Helical minibinder design against a Paenibacillus PTS sugar transporter subunit IIA

The binder covers a mixed surface on subunit IIA of a PTS sugar transporter from an unclassified Paenibacillus: a partly charged helix, loops bearing histidine, isoleucine and proline, and hydrophobic side chains from a strand and a second helix. The 64-residue minibinder lays two helices across it. All structures and binding effects here come from computation rather than measurement.

Target sequence: MDSELVFLRQNFTTKEEVISFLGQKIYAEGLIRSTEGFIGLVLEREQAAPTAYGNLVAIPHPIIPQSNQTVWAVCTLQQPIDWGDKPVQFICLLSIERNGKEPPAKMYKHLMELVDNSDIIQQILKCETYEEFSRIIVKYKLY

Starting binder: QKKSKKIKKLIKTFIKLMKFINKKIEIYKYNNDDDDDDGEAVKFIVFFELFLFYRQIIRVIKKQ

Folding the sequences together gives this model.
Amino acid sequence: MDSELVFLRQNFTTKEEVISFLGQKIYAEGLIRSTEGFIGLVLEREQAAPTAYGNLVAIPHPIIPQSNQTVWAVCTLQQPIDWGDKPVQFICLLSIERNGKEPPAKMYKHLMELVDNSDIIQQILKCETYEEFSRIIVKYKLY
Amino acid sequence: QKKSKKIKKLIKTFIKLMKFINKKIEIYKYNNDDDDDDGEAVKFIVFFELFLFYRQIIRVIKKQ
């Protein structure tokens, strides 16, 4: 997990703010070609069906592989926000590598274990530093 | 039953989503001269969506 892509206890109030923020950070890391193009593809996916999957977790993602490597960008919020049909407070933006030759099966497994475990989510929501967040990820082998 | 209605709605939404994604994949392939190999990565997106859909169904079944 890249510490430059972990943003804890933020104050965003809309889905669009979160997605735009994370897209800009992914661009700043040199991982995508166009911030606007990336954000647009993520928002198009959201319009087809919201990516809130329970336990306050959303997993927004572009509908077409966009990044030069597979990334997991994380944002937690001080307050839950509306994600279409469910509230969310932990946002895991996933972007799959454009030219990837192998499935990110480990990442899929870890995201699903996270979404299914409300106790882990509540611990993550209390984190104020990357070190606290990283310790939880290591403790539960979510890397 | 209410569970059956929720499942039907999830299936309908998933079918619409897959049609939408497939359309975008075709547009993406047409607009790129394939200076990369997107075929495998596209499959990973589709499998991810299928996996999420399956999990949503299981949650409805287990909710009670």
């Amino acid at each position: 997990m890249d510490s430059e892509l972990v943003f804890l206890r933020q104050n965003f109030t809309t889905k669009e703010e979160v997605i735009s923020f994370l897209g800009q950070k992914i661009y700043a890391e040199g991982l995508i070609r166009s911030t606007e193009g990336f954000i647009g593809l993520v928002l198009e996916r959201e319009q087809a069906a919201p990516t809130a999957y329970g336990n306050l977790v959303a997993i927004p993602h572009p509908i077409i592989p966009q990044s030069n490597q597979t990334v997991w960008a994380v944002c937690t919020l001080q307050q839950p926000i509306d994600w279409g049909d469910k509230p969310v407070q932990f946002i895991c933006l996933l972007s799959i590598e454009r030219n990837g030759k192998e499935p990110p099966a480990k990442m899929y497994k870890h995201l699903m274990e996270l979404v299914d475990n409300s106790d882990i989510i509540q611990q993550i929501l209390k984190c104020e530093t990357y070190e606290e967040f990283s310790r939880i990820i290591v403790k539960y082998k979510l890397y | 039953q209410k569970k059956s209605k929720k499942i039907k709605k999830l299936i309908k939404t998933f079918i619409k989503l897959m049609k939408f994604i497939n359309k975008k994949i075709e547009i993406y392939k047409y607009n790129n001269d394939d200076d990369d190999d997107d075929g495998e990565a596209v499959k990973f997106i589709v499998f991810f969506e299928l996996f999420l859909f399956y999990r949503q169904i299981i949650r409805v079944i287990k909710k009670q």

Substitutions are in the binder, and each design is compared with the parent, the best design up to that point.

1. L52K with R59S, both in helix 2, is predicted to weaken binding. In the parent, L52 packs against target Y53, while R59 hydrogen-bonds to the backbone of target Y53 and V115 and pairs with target D116. The variant cannot be placed reliably, so its contacts offer no explanation.

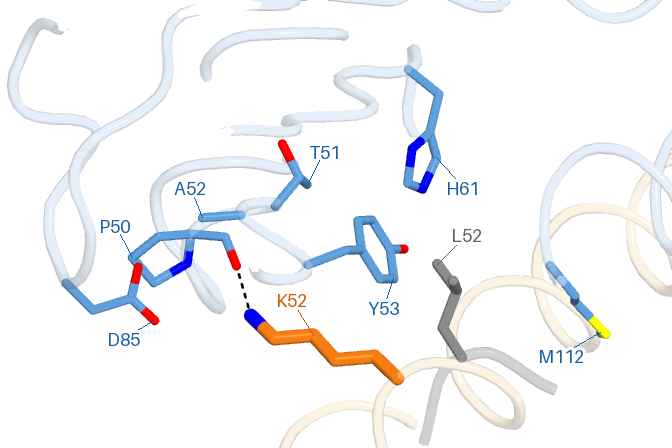
L52K near target Y53, H61 and M112, with the old side chain gray, the new one orange and target residues blue. These views use one predicted model apiece and draw its polar contacts as dashes; some don't hold up in repeat predictions, and the text doesn't count them.

2. E49D, in helix 2, is predicted to stabilize the complex. Aspartate keeps the salt bridge to target R45 and the hydrogen bond to target H61, and now also packs against that histidine. The shorter acid may let the helix sit closer, consistent with a new contact between binder I45 and target I63. This design becomes the parent.

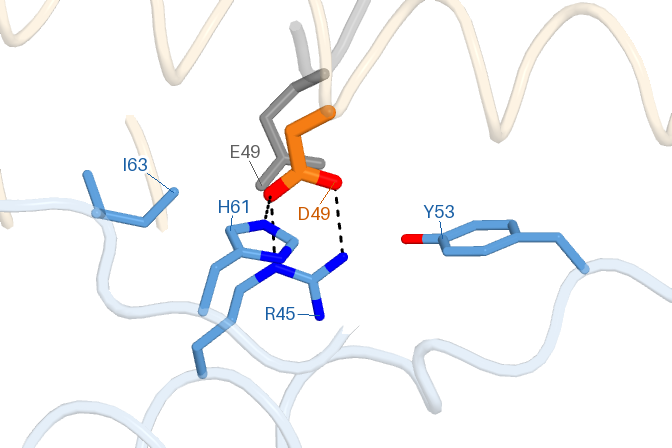
E49D with target R45, Y53, H61 and I63.

3. With I21V, F48Y and L52K, predicted affinity is far lower. In the parent, I21 in helix 1 touches target I63, F48 in helix 2 lies against target L94, Y108 and L111, and L52 meets target Y53. No dependable pose emerges. A hydroxyl or charge may be costly in these nonpolar contacts, but the effects cannot be separated.

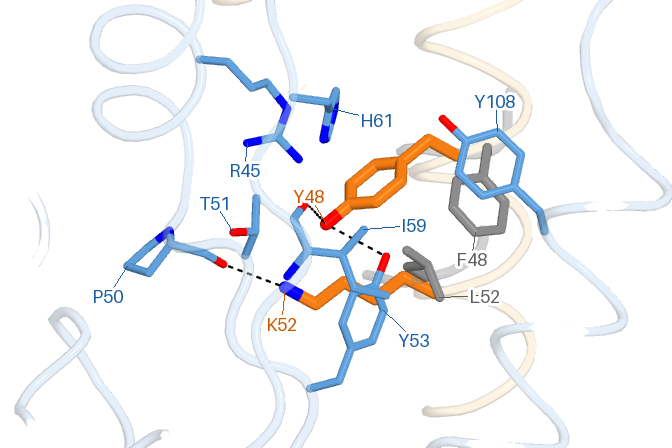
F48Y and L52K with target Y53, I59, H61 and Y108.

4. R59I leaves predicted binding essentially unchanged. Near the end of helix 2, arginine hydrogen-bonds to the target Y53 backbone and pairs with target D116, whereas isoleucine makes no lasting contact. These peripheral polar interactions apparently contribute little, and the parent is retained.

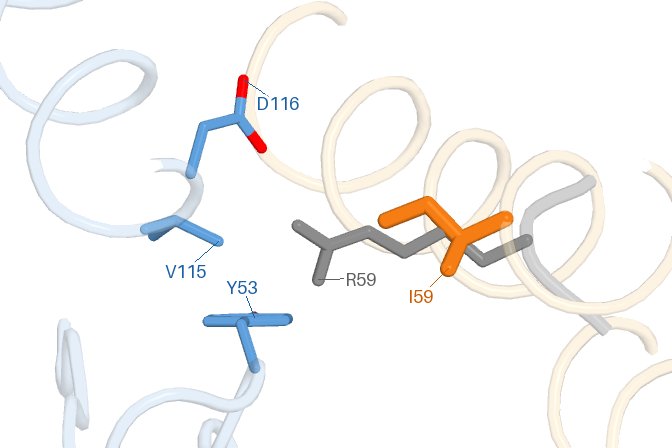
R59I with target Y53, V115 and D116.

5. F20Y with V42I is predicted to strengthen binding. In helix 1, tyrosine preserves the ring's packing on target E44, R45 and A48, reaches target I63 and adds a hydrogen bond to E44. In helix 2, the larger isoleucine extends from target P65 to I64. Either could account for the gain, and both are carried forward.

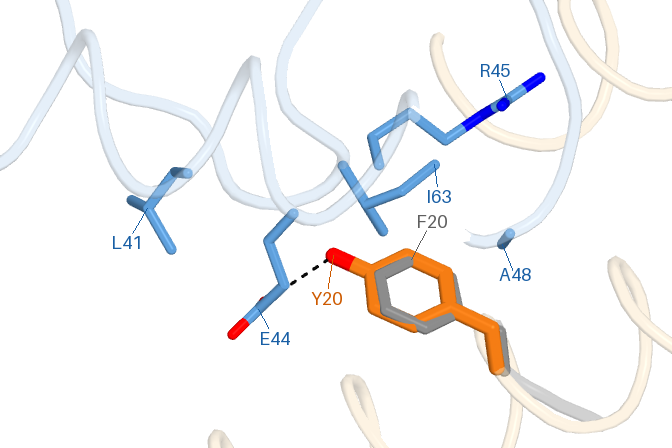
F20Y with target E44, R45, A48 and I63.

6. A41P with F47L is predicted to be neutral. Proline, early in helix 2 where its ring is more easily accommodated, adds target R98 and N99 to alanine's contact with P65. Binder D37 and D38 lose loop contacts, perhaps offsetting this. Neither side chain at binder position 47 touches the target consistently. The parent stays.

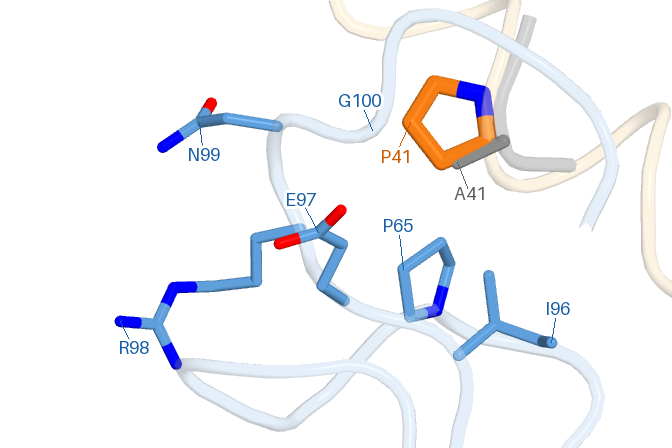
A41P with target P65, R98 and N99.

7. For I45V, predicted binding is about the same. Valine in helix 2 keeps isoleucine's contacts with target I63 and I96 but no longer reaches P65. A smaller branched hydrophobe seems sufficient, though it is not adopted here.

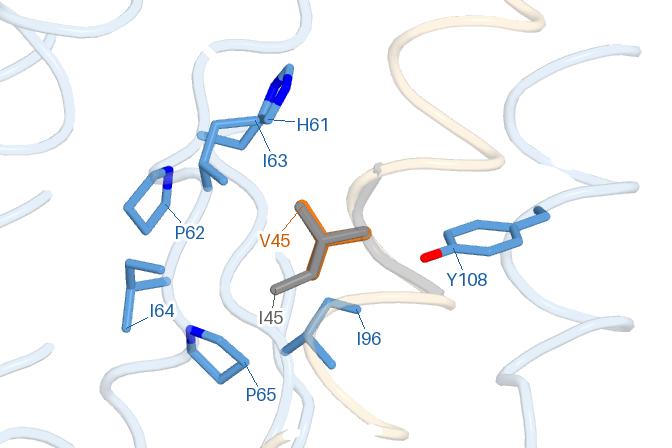
I45V with target I63, P65 and I96.

8. Together, I42F, Q56L and R59H in helix 2 are predicted to destabilize the complex. Phenylalanine adds target I63 to its contacts with I64 and P65. Leucine trades a hydrogen bond to target K86 for packing on target Y53, and histidine loses the bond to that tyrosine's backbone. Since R59I is tolerated, the other substitutions are likelier causes.

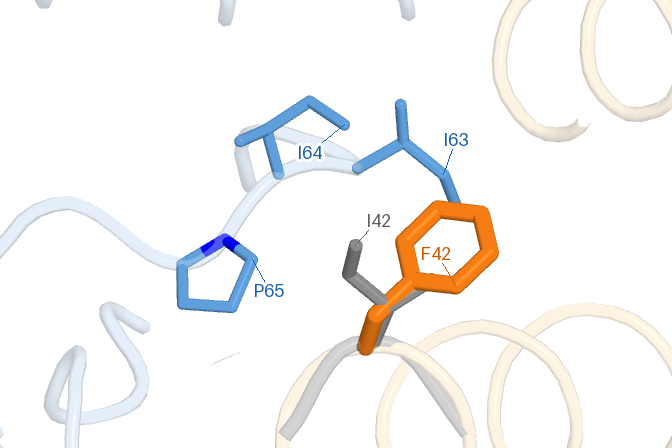
I42F with target I63, I64 and P65.

9. Predicted affinity is lower with D37N, F48L and L52I. Asparagine, in the loop between the binder's helices, loses the salt bridge and backbone hydrogen bond to target K101. L48 contacts target I59 and H61 instead of L94, Y108 and L111, and I52 only grazes target Y53. Lost charge pairing and poorer hydrophobic filling may both contribute.

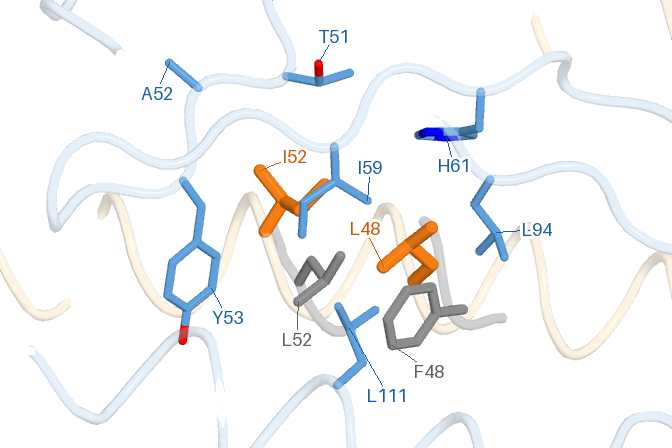
F48L and L52I with target Y53, I59, H61, L94 and L111.

10. The combination of K16L, K24L and F44M is predicted to be deleterious. In helix 1, the leucines give up a hydrogen bond to the target Q47 backbone and a salt bridge to target E44. In helix 2, F44 lies along target K101 through P104, while methionine touches only P103 and Y108. A flexible chain may cover this loop less well than a ring, although the lysine losses could matter too.

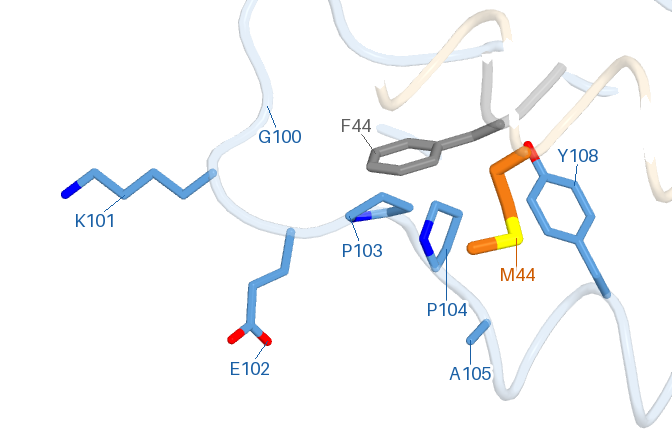
F44M with target K101, E102, P103, P104 and Y108.

11. With E40N, F44S and D49E, all in helix 2, predicted binding is reduced. Binder position 40 loses just a glancing contact with target G100. Serine hydrogen-bonds to target Y108 but retains only P103 from the ring's loop packing. Glutamate keeps its polar links to target R45 and H61 but stops packing on H61. Both the missing ring and the longer acid are plausible causes.

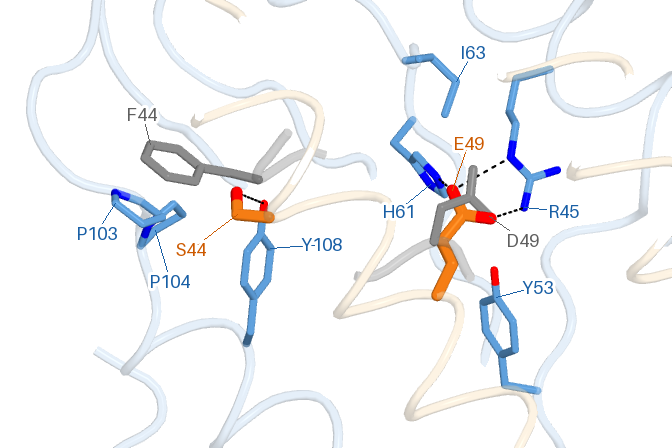
F44S and D49E with target R45, H61, P103 and Y108.

12. T13S is predicted to have little effect on binding. Threonine in helix 1 packs on target A49, whereas serine merely brushes A48 and A49. The methyl group at this edge seems dispensable, and the parent is kept.

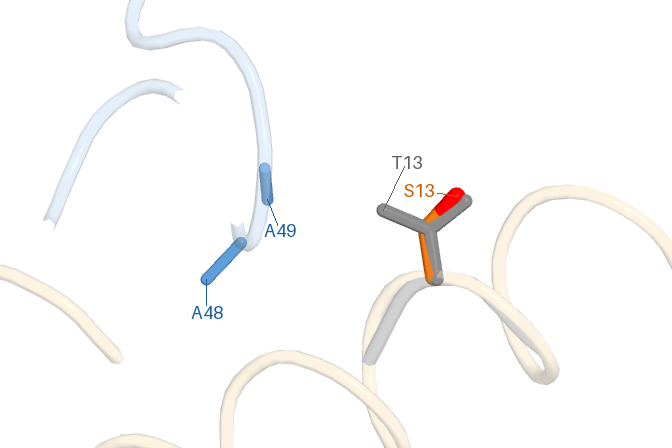
T13S with target A48 and A49.

13. Y20A is predicted to weaken binding. Alanine loses the hydrogen bond to target E44 and the broad packing across target E44, R45, A48 and I63, scarcely reaching the last two. This isolated change supports a large side chain here, without distinguishing the ring's contribution from the hydroxyl's.

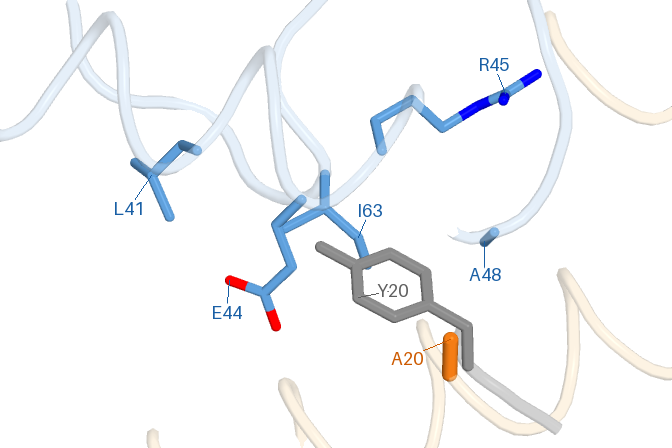
Y20A with target E44, R45, A48 and I63.

14. K16Y with F48R lowers predicted affinity. Tyrosine still packs on target A48 but loses the hydrogen bond to the target Q47 backbone. Arginine retains target Y108 while leaving L94 and L111. A charge probably suits this hydrophobic patch poorly, though it is not tested alone.

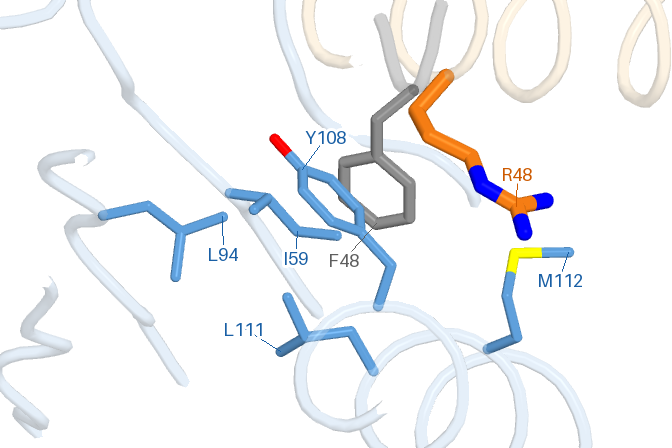
F48R with target L94, Y108 and L111.

15. T13R and D49N together are predicted to destabilize the complex. Arginine leaves target A49 for a salt bridge with target D85. Asparagine hydrogen-bonds to target R45 and H61 but cannot form aspartate's salt bridge. The missing charge may matter, as may a shift in helix 1, where binder K16 loses its contacts.

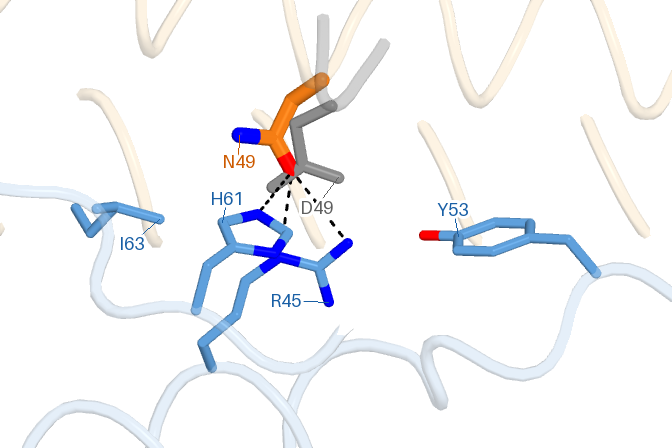
D49N with target R45 and H61.

16. D49E alone is predicted to be strongly deleterious. Glutamate still pairs with target R45 and both hydrogen-bonds to and packs on H61, so local contacts do not explain the drop. Binder T13 and K16 lose their hold on target Q47 through A49, suggesting that the extra methylene displaces the binder. The preference for aspartate agrees with design 2.

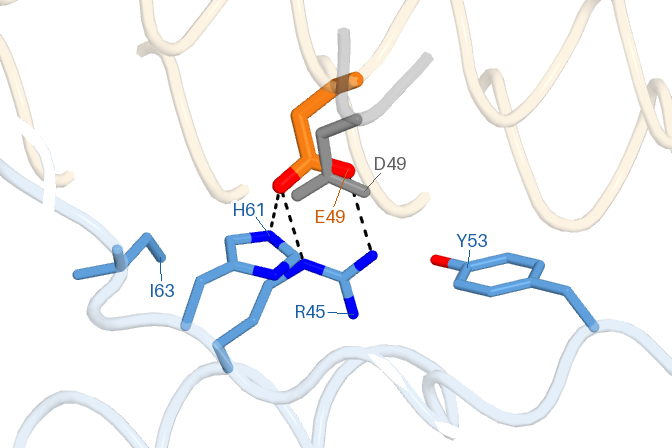
D49E with target R45, Y53, H61 and I63.

17. Predicted binding is effectively unchanged by Q56V with R59N. Valine exchanges the hydrogen bond to target K86 for packing on target Y53, and asparagine loses the bond to the Y53 backbone. This end of helix 2 again appears tolerant, pointing indirectly to I42F as the liability in design 8. The parent stands.

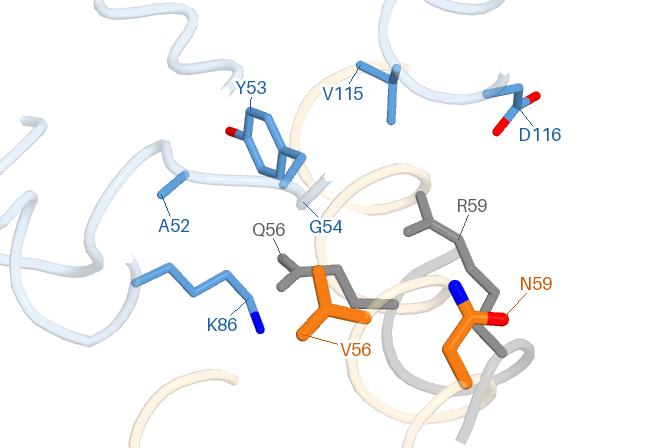
Q56V and R59N with target Y53, K86 and D116.

18. With A41P, I45V and L52M, predicted binding is improved. Proline adds target R98, N99 and G100 to its P65 contact, and valine keeps target I63 and I96 while releasing P65. Methionine, longer and more flexible than leucine, spans target Y53 and M112. The first two substitutions appear in earlier neutral designs, making L52M a plausible contributor, but they may act jointly. All three enter the parent.

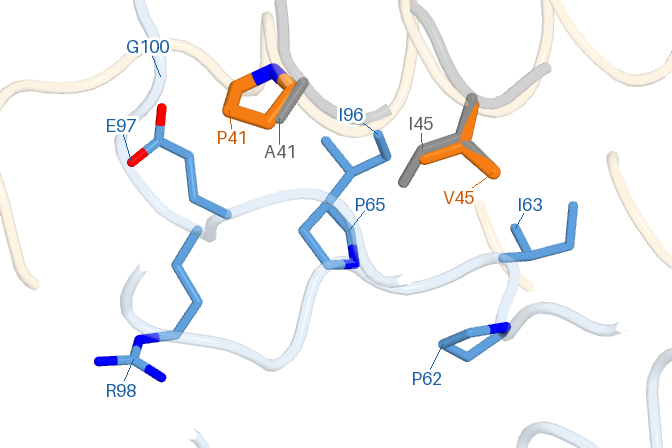
I45V and A41P with target I63, P65, I96, R98 and G100.

19. E40K, near the start of helix 2, is predicted to reduce affinity. Glutamate has no persistent target contact, and lysine only grazes target E102. Binder P41 loses target N99 and G100, and binder F44 loses target K101. The charge reversal may unsettle packing against this loop, which carries positive charges of its own.

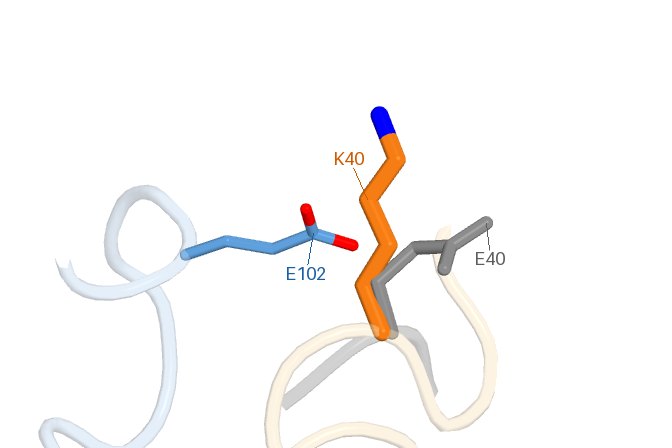
E40K with target E102.

The best design overall is design 18, carrying F20Y, A41P, V42I, I45V, E49D and L52M. Its predicted binding is far stronger than that of the starting binder, and its interface is modelled with confidence.

Final binder: QKKSKKIKKLIKTFIKLMKYINKKIEIYKYNNDDDDDDGEPIKFVVFFDLFMFYRQIIRVIKKQ

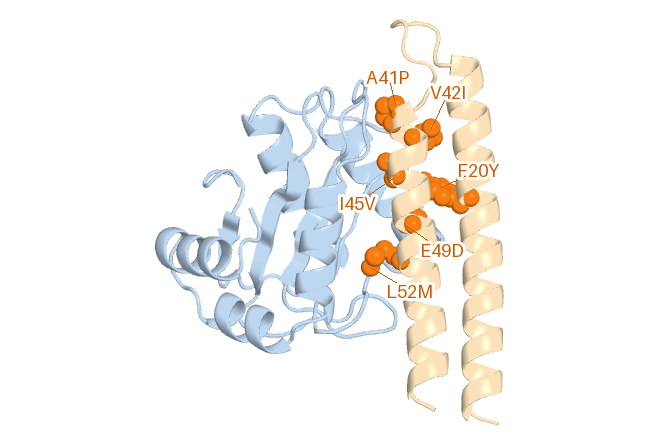
The final complex, with the target pale blue, the binder pale orange and side chains that differ from the start as orange spheres.

The predictions favor a short acid at binder position 49, against target R45 and H61, and a large aromatic at position 20, with tyrosine able to hydrogen-bond to target E44. These have the clearest support from single substitutions. Combined substitutions suggest keeping phenylalanine at binder position 44, along target K101 through P104, and at 48, against target L94 and Y108. The best design also has branched aliphatic residues at 42 and 45 for the target I63, P65 and I96 patch, proline at 41, methionine at 52 between target Y53 and M112, and lysines at 16 and 24 for target Q47 and E44.

Binder positions 56 and 59 appear more forgiving, as does serine at 13. The predictions argue against glutamate at 49, alanine at 20 and lysine at 40. Less directly, they disfavor asparagine at 49, a bulky ring at 42, losing the ring at 44 or 48, and positive charge at 48 or 52.